# Substitutions in a minibinder against endoribonuclease YbeY

The binder covered an extended surface of YbeY from Bacillota, running from an N-terminal strand, across a hydrophobic patch bordered by acidic residues, to helices bearing aromatic and charged side chains. The 66-residue minibinder followed this path with a short strand and two helices joined by a long loop. All structures and binding effects described here were computed, not measured.

Target sequence: MIDVTISVEHGDEDLTEDILDSVETVINLCEELEGVKFDNEVSVTFVSDEDIRLMNREYRDVDKTTDVLSFPMYEKADLELENKRQTEYIRQLGDIVISVDKAKKQAEEFGHGLKREICYLACHSMFHLMGYDHMTEEEKTVMRQKEEEIMSKLKITR

Starting binder: MKKRRIQSPEGMSVVDAFKLRREAKRKRLEEILLENDLEGHKPSKRVYSSEDDDENYLEYRRRLFR

Predicted complex (target, then binder):
């Protein structure tokens, strides 16, 4: 079970309770699919294009907006080893930062609703927090297959 | 129930507040790792974005859930 902490720094008028509930649902589905054990915590912060650009510059040295930034606390190998141990602490898997501005633009571009876009970005970011990458074509294929499985379970129409 | 709003400290940017919270989490994880004989593991420094500048990725995004 993942405890999801949500912070809305921007876009409060666009982020309905249904959207935020769906974000929590998708994050928990990702945990279930990957069999991540123990009590975990994830933070999700909704920001503007300007703030995510500044974060992208600060953390990745890329002075551009983006749709999502993912900040894992664990490498995949370390997370796998911790899954074998019994612990009595809550694991902070990491942080997810989503630009509401970019998500709205992308939802229009891709021809679906904002809820679907935000849930996809949260799903994508969760796999990064669980140690997946997309450096090679094989890695991209693995991540995409997992994302498709989760999004199909979420039952969000176009 | 759910935490729906975390206010940035007065006079602090969203970015600076995020940095402080993340650094505190990283320090806490280092302490936990030491307490559990896992100090060979280090908190990750990775940061990912989506593949929003890759045309193959954009095409994949357009077909998702068709």

Each round modified the template, the best design up to that point. Substitutions always refer to the binder.

## Round 1

Combining p.Phe18Ile, p.Tyr48Gln and p.Phe65Trp left predicted binding about the same. Binder Ile18 retained only target Met55 from the patch that phenylalanine had covered, while binder Gln48 preserved the backbone bond to target Ser70. Binder Trp65 lost target Met151. New contacts elsewhere may have compensated. The template was retained.

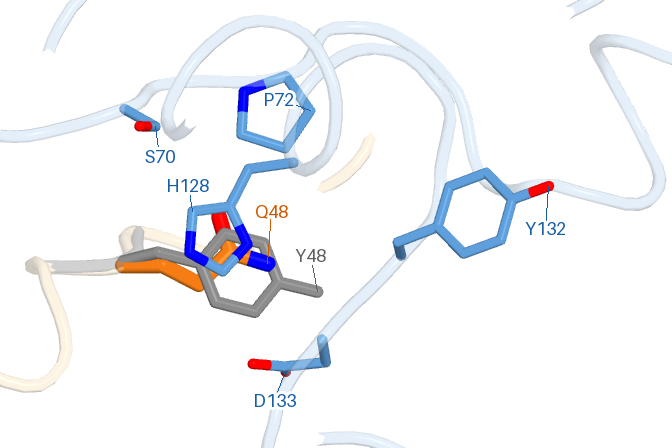
The p.Tyr48Gln substitution, with the old side chain gray, the new one orange, and target residues including Ser70, Pro72 and His128 blue. Only one of the repeated predictions is pictured each time, with dashes for its possible hydrogen bonds; the text goes by what most predictions agree on, which may be fewer bonds.

## Round 2

With p.Ile6Pro and p.Ser50Thr, predicted binding was stronger, and both entered the template. Binder Thr50 kept the hydrogen bond to target Asp67 and added packing against target Asp67 and His124, plausibly through its extra methyl group. Binder Pro6 lost target Ser7, but binder Met1 gained backbone pairing with the target strand. Neither substitution was isolated.

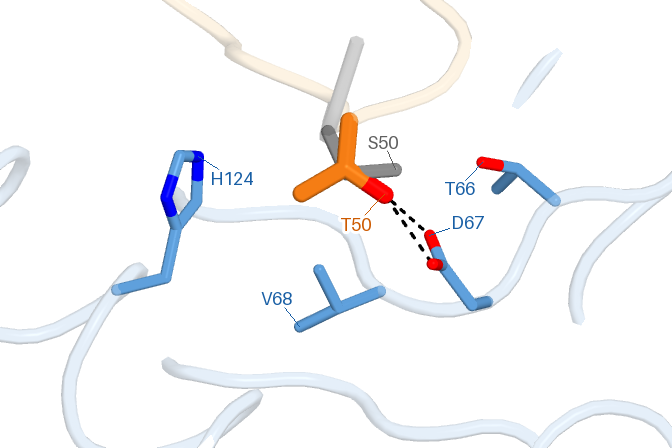
The p.Ser50Thr substitution beside target Asp67 and His124.

## Round 3

The substitutions p.Val15Leu and p.Arg61Lys made little difference to predicted binding and were dropped. Binder Leu15 additionally reached target Glu58. Binder Lys61, still long and positive, reproduced arginine's salt bridge to target Glu117 and its contacts with target Phe110 and Tyr120.

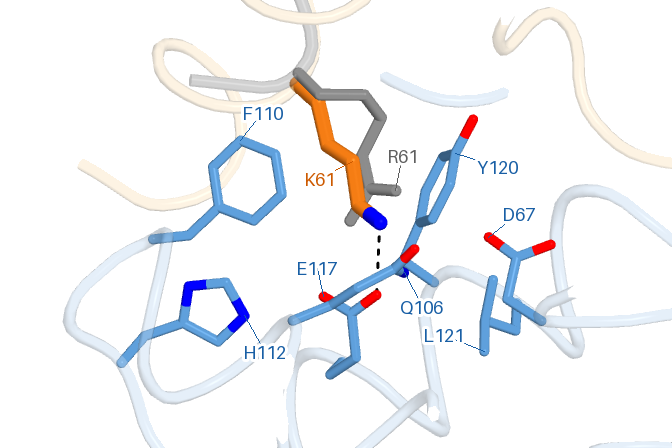
The p.Arg61Lys substitution among target Phe110, Glu117 and Tyr120.

## Round 4

After p.Gln7Leu and p.Leu64Val, predicted binding was similar, and the template stood. Binder Leu7 could not supply glutamine's hydrogen bond to target Val8, and the shorter binder Val64 lost target Tyr120. A new salt bridge from binder Glu51 to target Arg144 may have offset these losses.

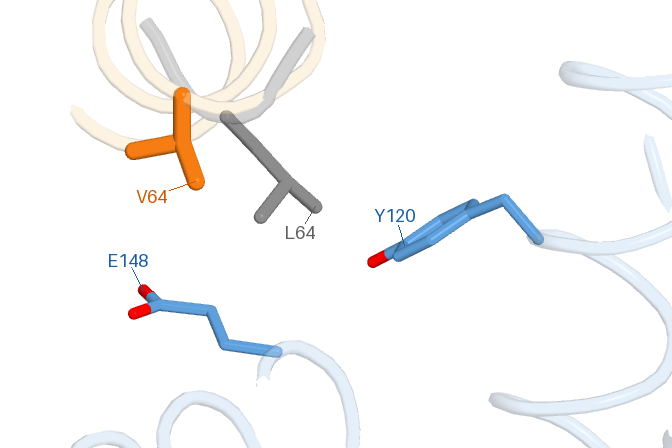
The p.Leu64Val substitution with target Tyr120 and Glu148.

## Round 5

Introducing p.Leu29Met, p.Pro43Phe and p.Asp54Val left predicted binding essentially unchanged. Binder residue 29 moved from target Met73 and Tyr74 to target Arg91 and Gln92, while binder Phe43 settled against target Met73. Uncharged binder Val54 forfeited the salt bridge to target Lys140. Gains and losses apparently balanced, and none was adopted.

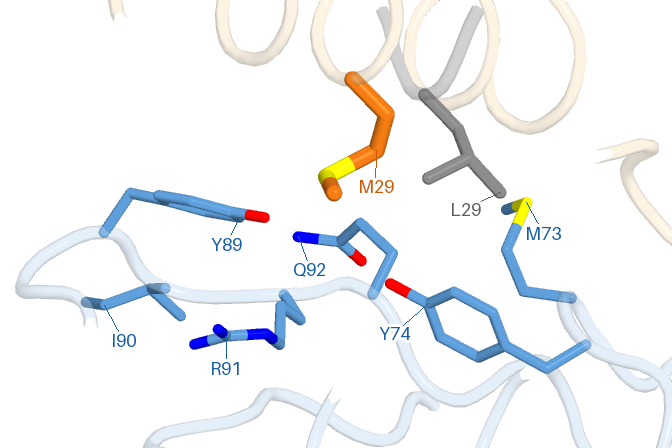
The p.Leu29Met substitution near target Met73, Tyr74, Arg91 and Gln92.

## Round 6

The pair p.Ser8Ala and p.Phe18Trp gave stronger predicted binding and was carried forward. Binder Trp18 kept target Met55, Tyr59, Phe71, Asp95 and Val97 and also reached target Thr45, suggesting that the larger ring filled the patch more completely. Binder Ala8 kept only the backbone bond to target Glu9. Their separate contributions remained unresolved.

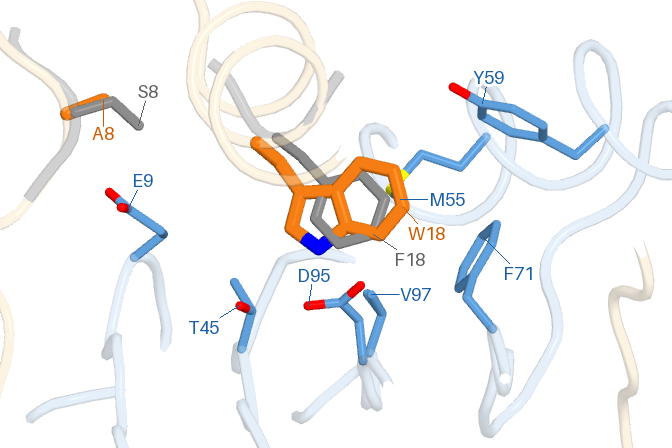
The p.Phe18Trp and p.Ser8Ala substitutions with target Glu9, Thr45, Met55, Tyr59 and Phe71.

## Round 7

With p.Arg22Gln and p.Tyr60Phe, predicted binding was weaker, so the template was kept. Neutral binder Gln22 replaced the salt bridge to target Asp95 with a hydrogen bond and no longer reached the backbone of target Phe71 and Pro72. Binder Phe60 lacked the hydroxyl that had bonded to target Glu147. Either loss could have mattered.

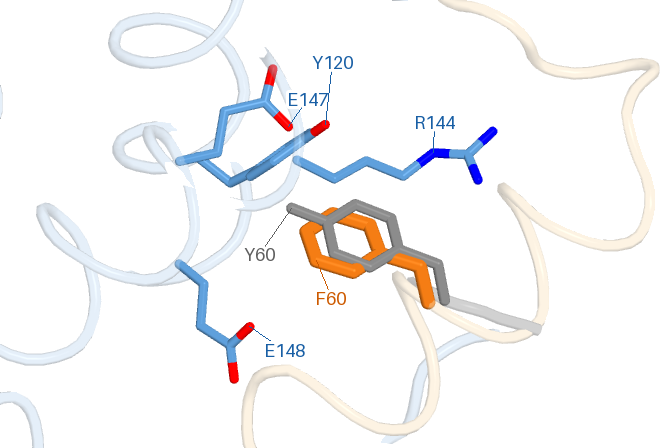
The p.Tyr60Phe substitution beside target Tyr120, Arg144, Glu147 and Glu148.

## Round 8

Together, p.Lys3Leu and p.Arg46Phe weakened predicted binding and were discarded. Binder Leu3 maintained backbone pairing with target Val4 and Ile6. Binder Phe46 still touched target Glu75 but could not form arginine's salt bridge, a plausible cost of placing a nonpolar ring beside a carboxylate.

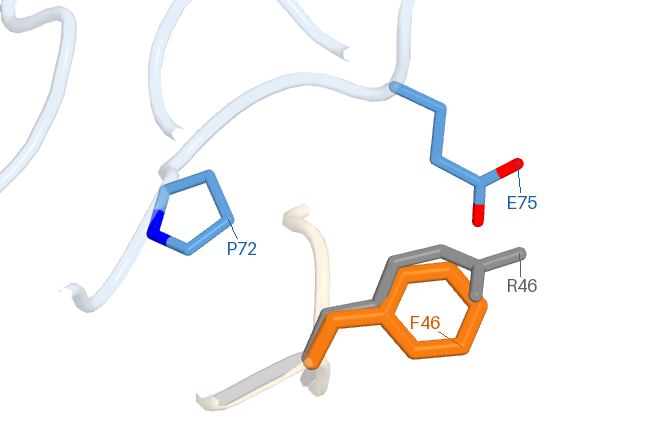
The p.Arg46Phe substitution with target Pro72 and Glu75.

## Round 9

The combination of p.Leu29Pro, p.Glu51Arg and p.Phe65Met made predicted binding far weaker and was rejected. The binder could not be placed reliably, so its new contacts were unknown. Proline may have disrupted the helix where binder Leu29 had met target Met73 and Tyr74. Binder Arg51 may have repelled target Arg144, formerly a salt-bridge partner, and binder Met65 removed a ring lying against target Arg116 and Met151.

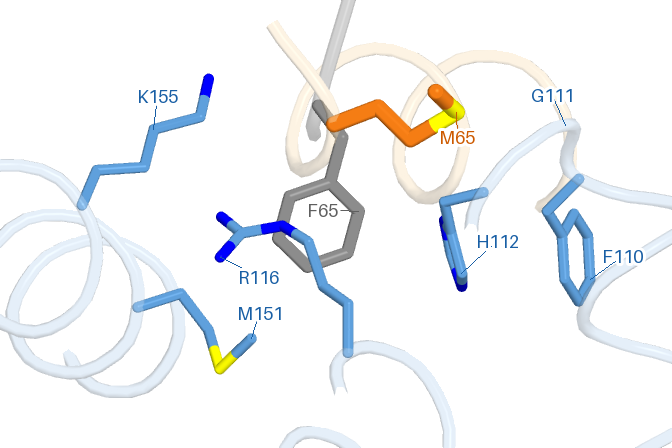
The p.Phe65Met substitution with target residues including Arg116 and Met151.

## Round 10

Following p.Lys19Glu and p.Arg21Lys, predicted binding was weaker, and neither was kept. Binder Glu19 gained a hydrogen bond to target Tyr59 but put negative charge beside target Glu58, probably turning attraction into repulsion. Binder residue 21 only grazed target Ser7 in either form.

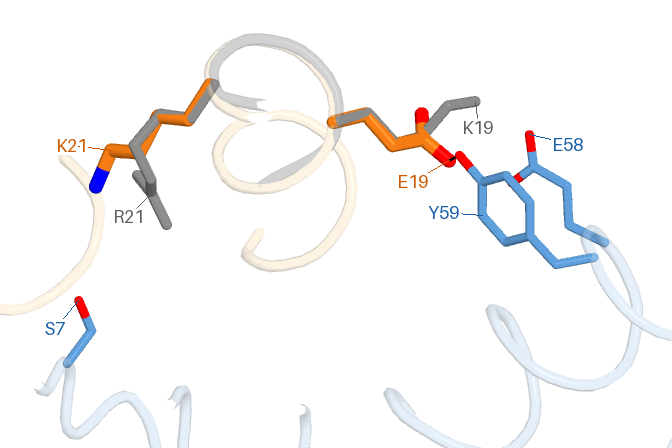
The p.Lys19Glu and p.Arg21Lys substitutions with target Ser7, Glu58 and Tyr59.

## Round 11

Pairing p.Lys3Leu with p.Phe65Tyr produced comparable predicted binding, leaving the template in place. Strand pairing persisted, and binder Tyr65 preserved the contacts with target Arg116 and Met151. Tolerance of p.Lys3Leu here pointed to p.Arg46Phe as the likelier liability in round 8.

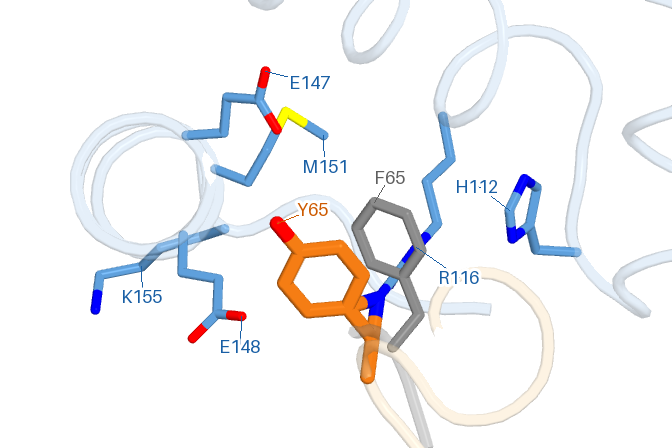
The p.Phe65Tyr substitution beside target Arg116 and Met151.

## Round 12

The set p.Lys2Arg, p.Gln7His and p.Tyr57Phe yielded weaker predicted binding and was set aside. Binder Arg2 kept the salt bridges to target Glu17 and Asp21, and binder His7 added a hydrogen bond to target Asp12. Binder Phe57 lost the hydrogen bond to target Tyr120, a possible cause, although the contacts did not settle it.

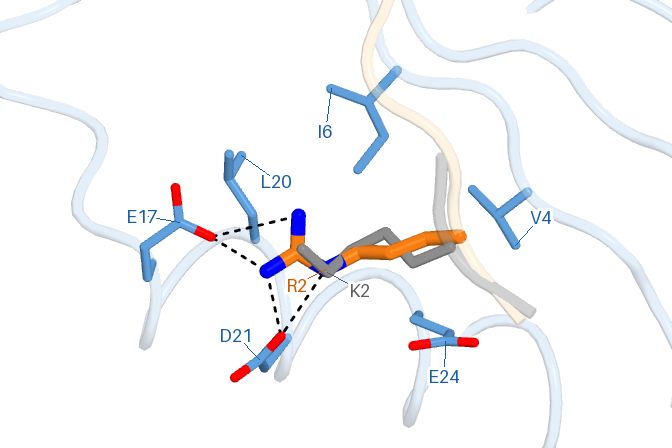
The p.Lys2Arg substitution near target Val4, Glu17, Asp21 and Glu24.

## Round 13

With p.Lys45Asn and p.Arg63Ile, predicted binding held level, and the template remained. Neither position engaged the target appreciably before or after. Binder Arg22 lost its polar bonds to target Phe71, Pro72 and Asp95 without evident penalty, which cautioned against attributing round 7 to that residue alone.

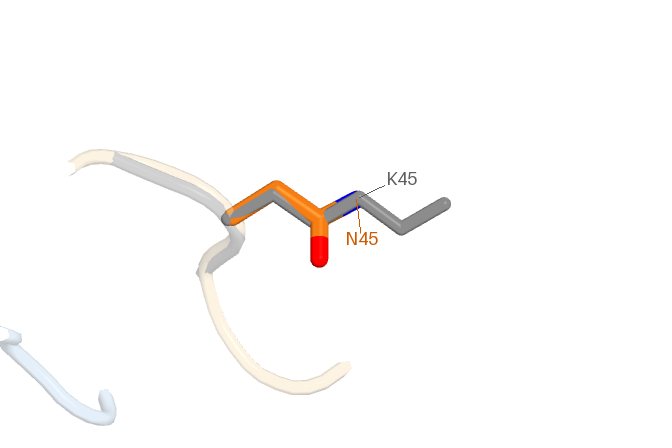
The p.Lys45Asn substitution, with no target residue close enough to draw.

## Round 14

Introducing p.Met1Ser, p.Arg5Gly and p.His41Met strengthened predicted binding, and all three joined the template. Binder Ser1 added a hydrogen bond to target Asp3. Binder Gly5 lost target Thr5 but kept backbone pairing with target Ile6. Binder Met41 traded a hydrogen bond to target Asp78 for contact with target Tyr74, whose ring suits a flexible nonpolar partner. The gain could not be assigned to one substitution.

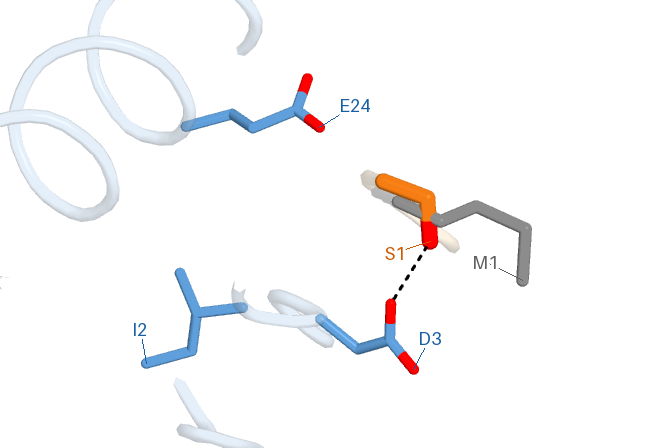
The p.Met1Ser substitution with target Ile2, Asp3 and Glu24.

## Round 15

After p.Lys2Arg and p.Ile32Leu, predicted binding was much the same, and neither was adopted. Binder Arg2 again bridged to target Glu17 and Asp21, while binder Leu32 still rested against target Tyr89. This suggested that the weakening in round 12 came from its other substitutions.

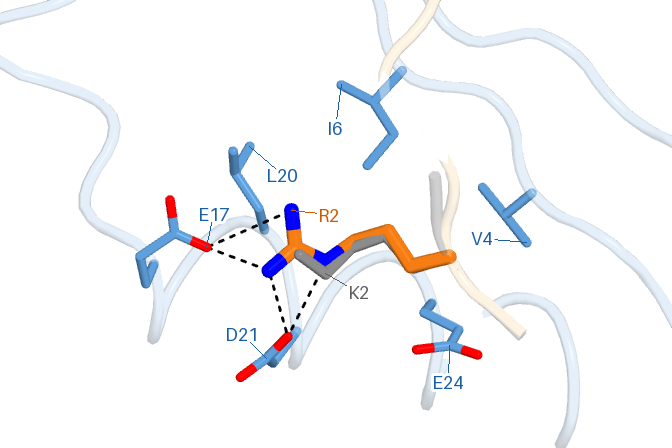
The p.Lys2Arg substitution among target Glu17, Leu20, Asp21 and Glu24.

## Round 16

The substitutions p.Val15Ile and p.Lys25Ile led to weaker predicted binding and were not retained. Binder Ile15 kept target Leu54 and Met55 but lost target Asp51. Binder Ile25 exchanged the salt bridge to target Asp95 for contact with target Gln92, perhaps leaving the acidic rim less well matched.

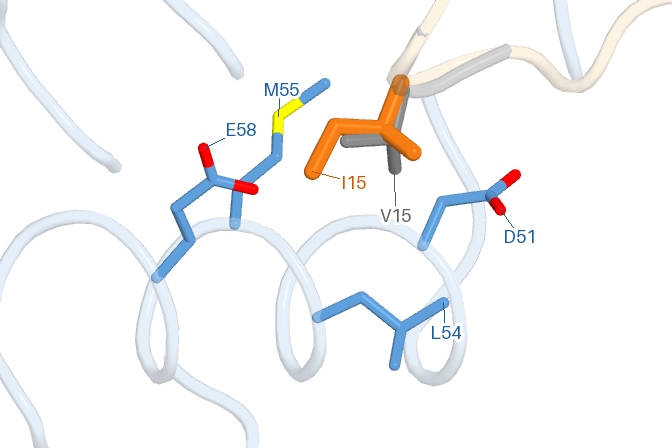
The p.Val15Ile substitution beside target Asp51, Leu54 and Met55.

## The resulting design and what the target favored

The best design emerged in round 14, with predicted binding far stronger than at the start and a confidently modelled interface. It carried p.Met1Ser, p.Arg5Gly, p.Ile6Pro, p.Ser8Ala, p.Phe18Trp, p.His41Met and p.Ser50Thr.

Final binder: SKKRGPQAPEGMSVVDAWKLRREAKRKRLEEILLENDLEGMKPSKRVYSTEDDDENYLEYRRRLFR

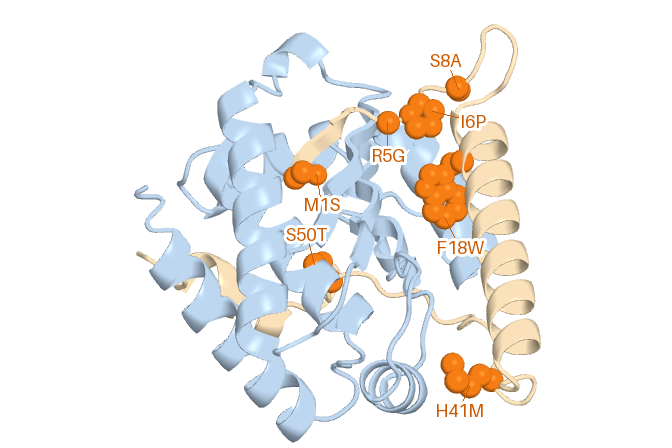
The final complex, with the target pale blue, the binder pale orange, and side chains differing from the start as orange spheres.

The predictions favored an N-terminal binder strand paired with the target backbone, and a large aromatic residue at binder position 18 over target Met55, Tyr59 and Phe71. Improved designs also carried serine at binder position 1, methionine at 41 and threonine at 50. Because substitutions were always combined, these individual preferences remained inferences.

Positive side chains were favored at binder positions 19, 22, 25 and 46, facing target Glu58, Asp95 and Glu75. Either lysine or arginine appeared adequate at binder positions 2 and 61. Near the binder's C-terminus, hydrogen-bonding tyrosines were preferred at 57 and 60, while 65 accepted phenylalanine, tyrosine or tryptophan. The predictions argued against removing or reversing positive charges along the acidic rim, stripping those tyrosine hydroxyls and, more tentatively, placing proline within the first helix or positive charge at binder position 51.